# Mutating a nanobody against an archaeal DUF4258 domain-containing protein

Target: MWIEILLKKINRKNITITFSPHVFDRKEYWNLDLDKIEETIKLGKIFEKKCERPNKICFQRYFGKENITYIVITRFHKEFIEVKTTWPKKGR

Starting nanobody, numbered sequentially along the chain: QVQLQESGGGLVQPGGSLRLSCAASGDISDIYKTGWYRQAPGHQRELVAVKYSSGTISYTESVKGRFTISRDNARKMVYLQMNSLKPEDTAVYYCNARLFEDYGGGYVLVNYWGQGTQVTVSS

All structures and outcomes here come from computational prediction, not from an assay.

## Y52I/G105V/Y107F

Nanobody Y52 grazes target D35 and G105 grazes P21, while Y107 rests on P21 and F24 and shares a backbone hydrogen bond with F19. Does this variant bind more poorly than the reference, our best design so far?

Result: Yes, predicted binding is weaker. F107 keeps the backbone bond but loses its packing, a possible cause. V105 reaches target F80, and I52 makes no lasting contact.

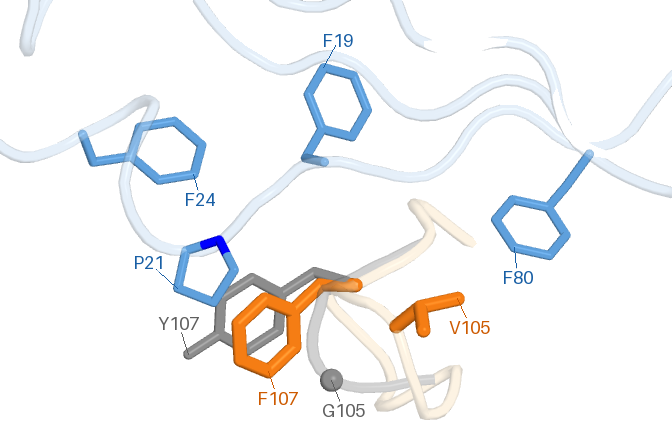
Y107F and G105V near target F19, P21, F24 and F80, with old side chains gray, new ones orange and target residues blue. Only one of the repeated predictions is pictured each time, with dashes for its possible hydrogen bonds; the discussion ignores those that don't recur across predictions.

## F100M/G105M/G106I

Nanobody F100 sits against target F24 and L34, G105 skims P21, and G106 skims F19 and P21. Is this variant affinity-enhancing, affinity-reducing or neutral?

Result: Strongly affinity-reducing, by prediction. No reliable complex emerges, so contacts cannot show which mutation is responsible.

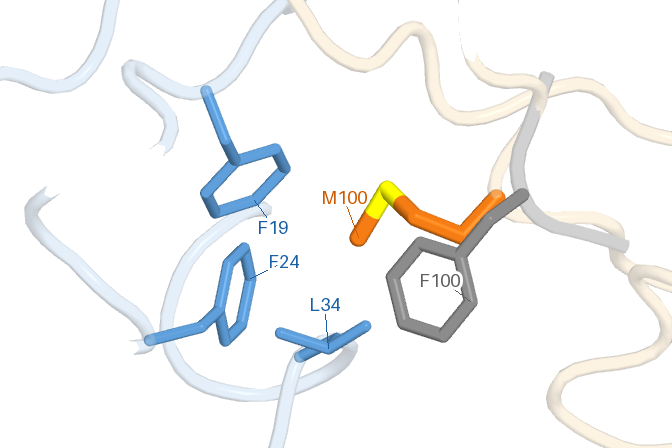
F100M beside target F19, F24 and L34.

## Y32E/Y103S/G106H

Nanobody Y32 packs against target L34 and hydrogen-bonds to its backbone. Y103 covers T16, T18 and F80, and G106 brushes F19 and P21. Is this a worse binder?

Result: Yes, it is predicted to bind far worse, with no dependable binding arrangement. Removing two interface rings at once may be too costly.

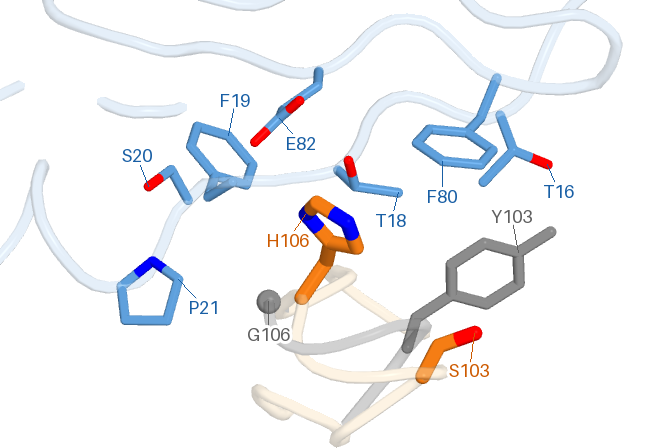
G106H and Y103S near target T16, T18, F19, P21 and F80.

## F100Y

This adds a hydroxyl to the nanobody ring lying on target F24 and L34. How does the variant compare with the reference?

Result: Its predicted affinity falls short. Y100 touches the same residues, so contacts alone don't explain the loss. A polar group may be unwelcome on this greasy patch.

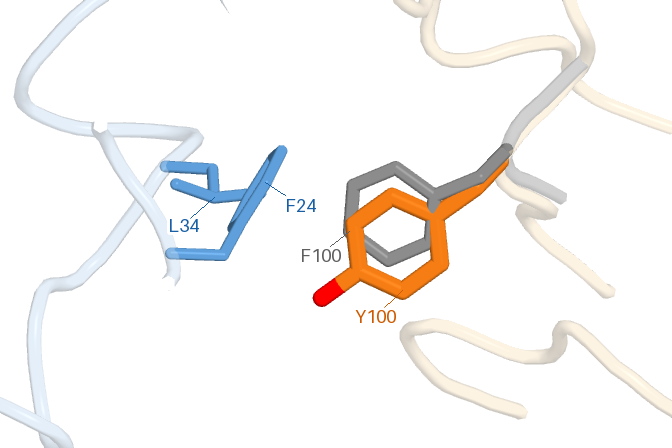
F100Y with target F24 and L34.

## Y32N/Y52V

Two nanobody tyrosines shrink: Y32, bonded to the backbone of target L34, and Y52, at the fringe of D35. Does this strengthen, weaken or preserve binding?

Result: It weakens binding greatly, by this estimate, and the nanobody cannot be placed with confidence. Asparagine may be too short to replace Y32, though Y52V could contribute.

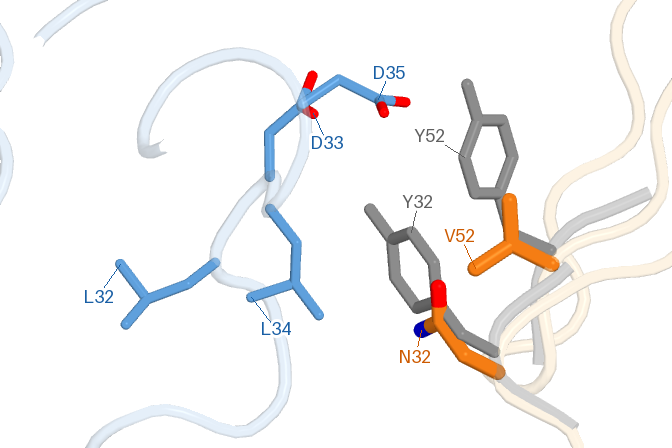
Y32N and Y52V near target L32, D33, L34 and D35.

## L109Y

Nanobody L109 nestles against target F19 and L34. Does binding get worse or better with tyrosine?

Result: Much worse, the prediction says, leaving no trustworthy complex. The larger, more polar side chain probably fits badly in this hydrophobic spot.

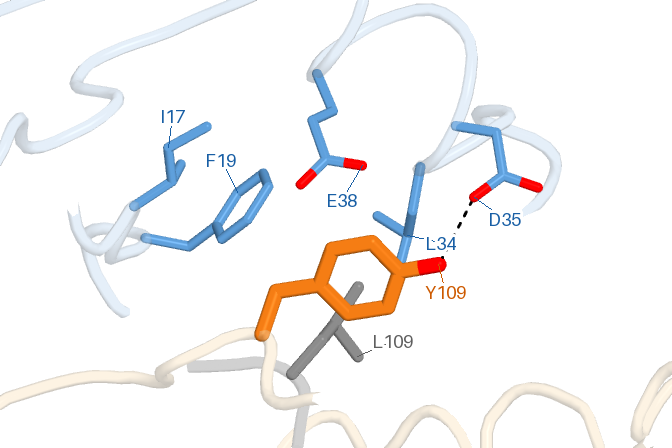
L109Y among target I17, F19, L34, D35 and E38.

## G106N

Nanobody G106, with no side chain, only brushes target F19 and P21. Does asparagine here bind more poorly?

Result: No, predicted binding is stronger, and this becomes the reference. N106 hydrogen-bonds to target T18 and E82 and lies against both, as well as F19. Its small amide seems well matched to these polar strand residues.

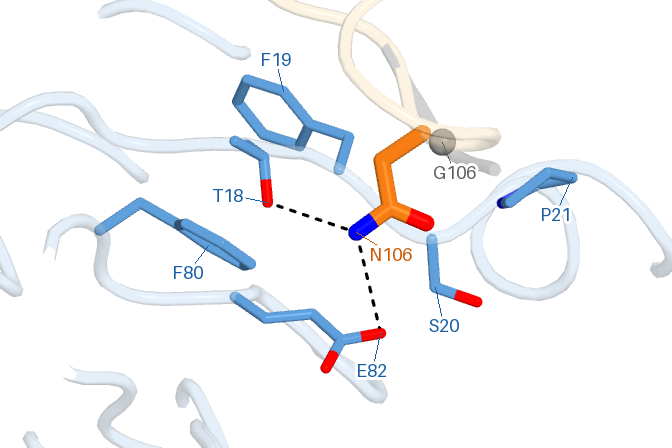
G106N near target T18, F19, P21 and E82.

## Y32F

Nanobody Y32, which both touches target L34 and bonds to its backbone, loses just its hydroxyl. Is that enhancing, reducing or neutral for affinity?

Result: Sharply reducing, as modelled. F32 still leans on L34, but the hydrogen bond is gone, suggesting that the hydroxyl is a key anchor.

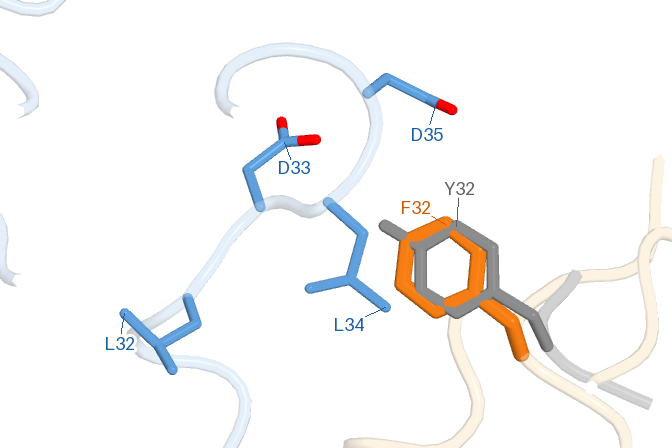
Y32F beside target L32, D33, L34 and D35.

## Y32M/Y52N/Y107I

This replaces nanobody tyrosines at target L34 (Y32), the edge of D35 (Y52), and F19, P21 and F24 (Y107). Is it a worse binder than the reference?

Result: Yes, far worse in prediction, with no credible placement. Methionine cannot supply the Y32 hydrogen bond, which may be reason enough, but the effects aren't separated.

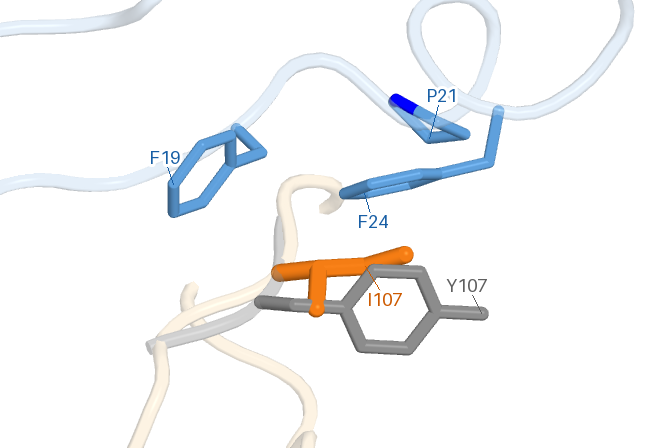
Y107I with target F19, P21 and F24.

## S54N/T56R

In the nanobody's CDR2 loop, S54 grazes target N31 and T56 has no steady partner. How does this variant compare?

Result: It outperforms the reference in predicted affinity and takes its place. N54 rests on target W30 and hydrogen-bonds to its backbone, while R56 forms a salt bridge with D33. The longer side chains apparently extend the interface, and either or both may account for the gain.

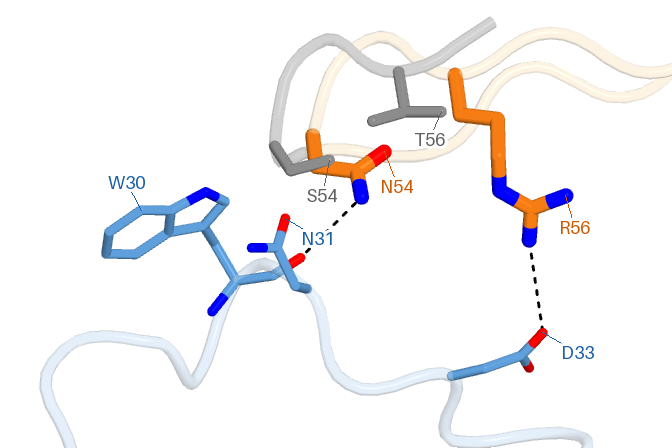
S54N and T56R near target W30, N31 and D33.

## S53I

Nanobody S53 makes no consistent target contact. Does isoleucine strengthen, weaken or preserve binding?

Result: It preserves binding, by this estimate, and the reference stays. I53 meets target W30, but this hydrophobic contact seems to add little.

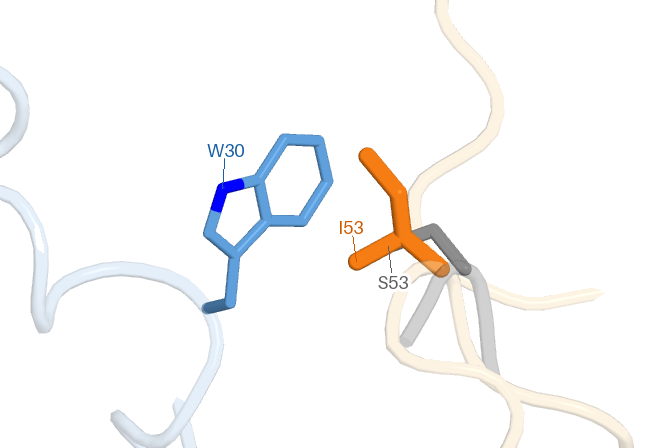
S53I next to target W30.

## S53I/S58D/E101V

None of these nanobody positions has a steady hold on the target. Does binding get worse or better?

Result: Most likely neither, going by the prediction, so the reference is unchanged. The new residues also stay clear of the target, which may explain the tolerance, although nanobody Y103 slips off target T16.

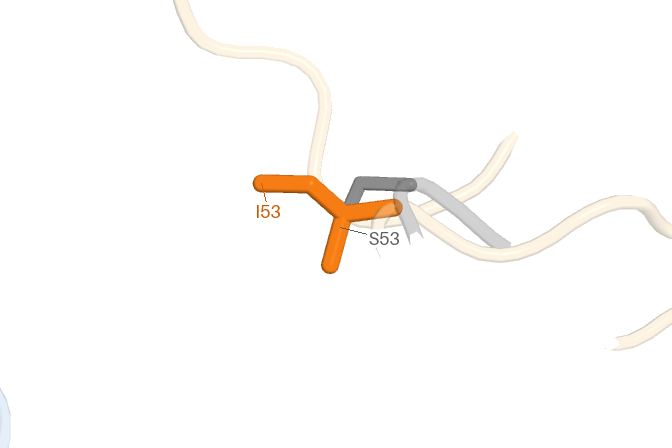
S53I, with no target residue close enough to draw.

## Y32N/Y103T/N106K

Nanobody Y32 holds target L34, Y103 covers T16, T18 and F80, and N106 hydrogen-bonds to T18 and E82. Does this variant bind more poorly?

Result: Yes, predicted binding is far poorer, and no convincing complex forms. Disturbing three points of attachment together probably overwhelms the interface.

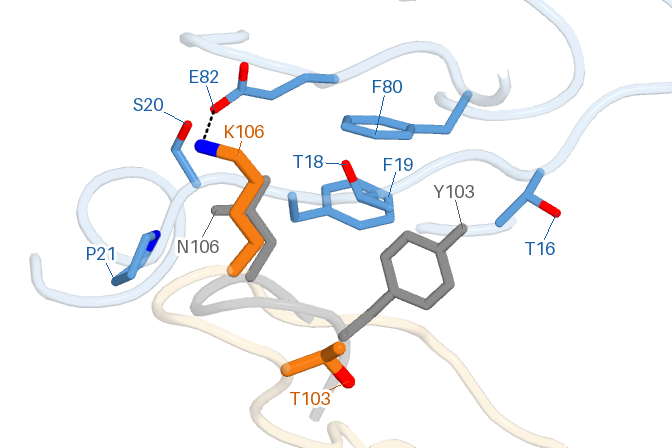
N106K and Y103T near target T16, T18, F19, F80 and E82.

## Y107N

Nanobody Y107 pairs its backbone with target F19 and lays its ring on P21 and F24. Is asparagine enhancing, reducing or neutral?

Result: Affinity-reducing, as computed. N107 keeps the backbone bond and the F24 contact but loses P21. The earlier variant containing Y107F also lost P21, hinting that this packing matters.

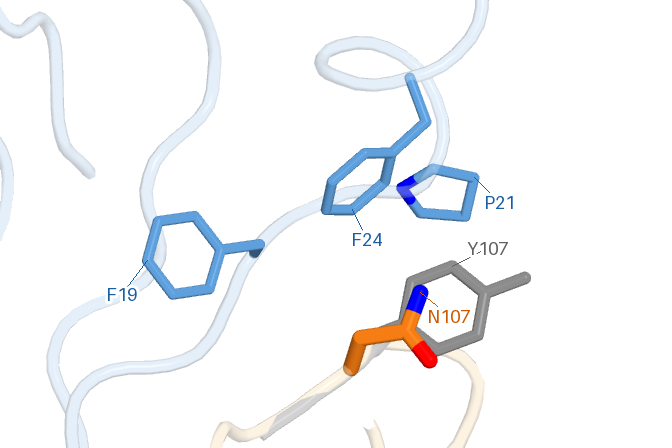
Y107N with target F19, P21 and F24.

## Y32F/F100L

Nanobody Y32 bonds to the backbone of target L34, and F100 sits on F24 and L34. Is this a worse binder?

Result: Yes, it is expected to bind worse. F32 touches target D33, L34 and D35 but lacks the hydrogen bond, again a likely cause. L100 keeps both partners, while nanobody Y103 loses target F80.

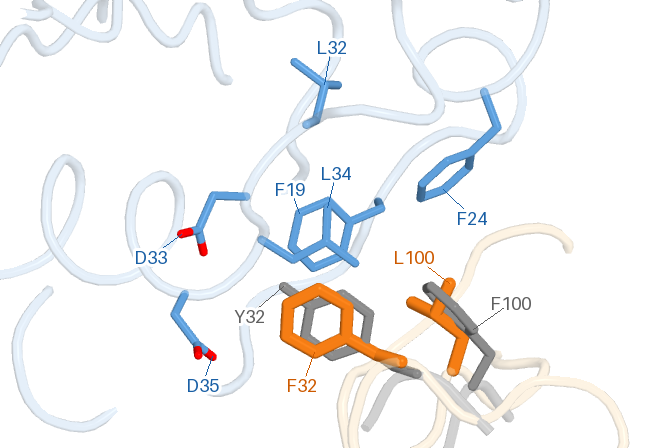
Y32F and F100L near target F24, D33, L34 and D35.

## I31A/K33R/S53I

Nanobody K33 forms a salt bridge with target D35, whereas I31 and S53 have no lasting contacts. How does this variant compare?

Result: It beats the reference in predicted affinity and replaces it. R33 keeps the salt bridge, A31 has no steady partner, and I53 grazes target W30. The contacts don't explain the gain. Arginine may engage D35 better, but its effect isn't isolated.

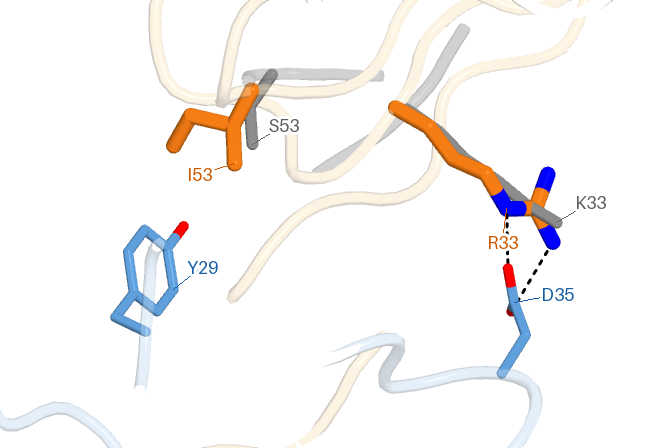
K33R and S53I near target Y29 and D35.

## R98S

Nanobody R98 forms salt bridges with target D35 and E38. Does serine strengthen, weaken or preserve binding?

Result: It weakens binding severely, by this estimate. S98 holds neither acid, nanobody V108 loses target T18, and L109 loses F19. The arginine probably both matches the target's charge and helps position the CDR3 loop.

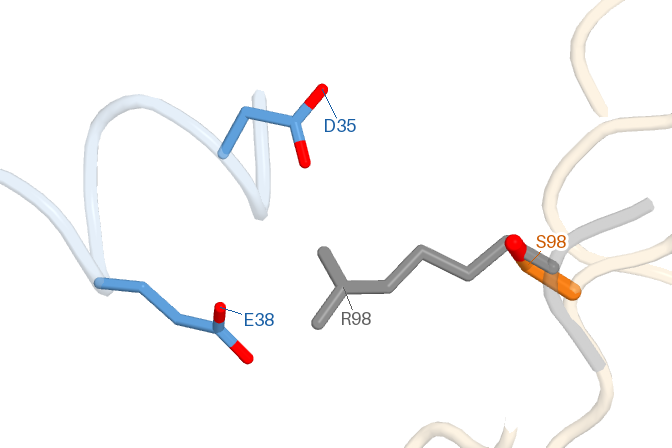
R98S with target D35 and E38.

## What this target wants

The best design carries I31A/K33R/S53I/S54N/T56R/G106N and is predicted to bind far better than the start, through a confidently modelled interface.

Final nanobody: QVQLQESGGGLVQPGGSLRLSCAASGDISDAYRTGWYRQAPGHQRELVAVKYINGRISYTESVKGRFTISRDNARKMVYLQMNSLKPEDTAVYYCNARLFEDYGGNYVLVNYWGQGTQVTVSS

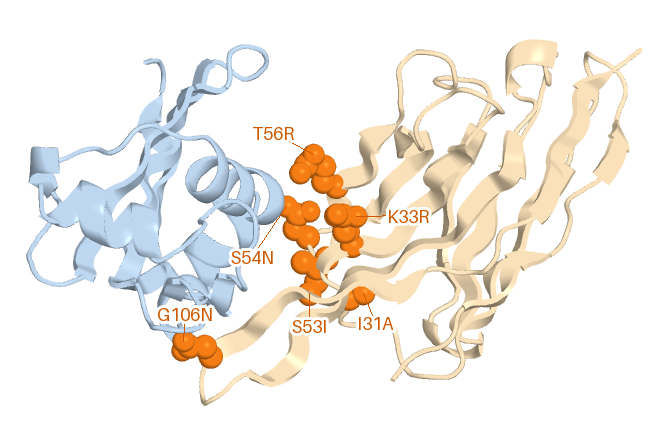
The final complex, with the target pale blue, the nanobody pale orange and side chains that differ from the start as orange spheres.

The predictions favor positive charge facing the target's acids: nanobody R98 at D35 and E38, R33 at D35, and R56 at D33. Of these, only R98 is tested alone.

They also favor well-placed hydrogen bonds. Nanobody Y32 needs its hydroxyl for the backbone of target L34, asparagine suits position 106 beside T18 and E82, and N54 reaches the backbone of W30.

On the target's hydrophobic patch of F19, P21, F24 and L34, the predictions prefer nanobody F100, Y107 and L109. Nanobody Y103 and V108 add packing around target T18.

Avoid replacing Y32, removing the charge at 98, shrinking Y107, or putting tyrosine at 100 or 109. Nanobody positions 53, 58 and 101 appear tolerant, but changing them alone or together brings no predicted gain in the variants tried.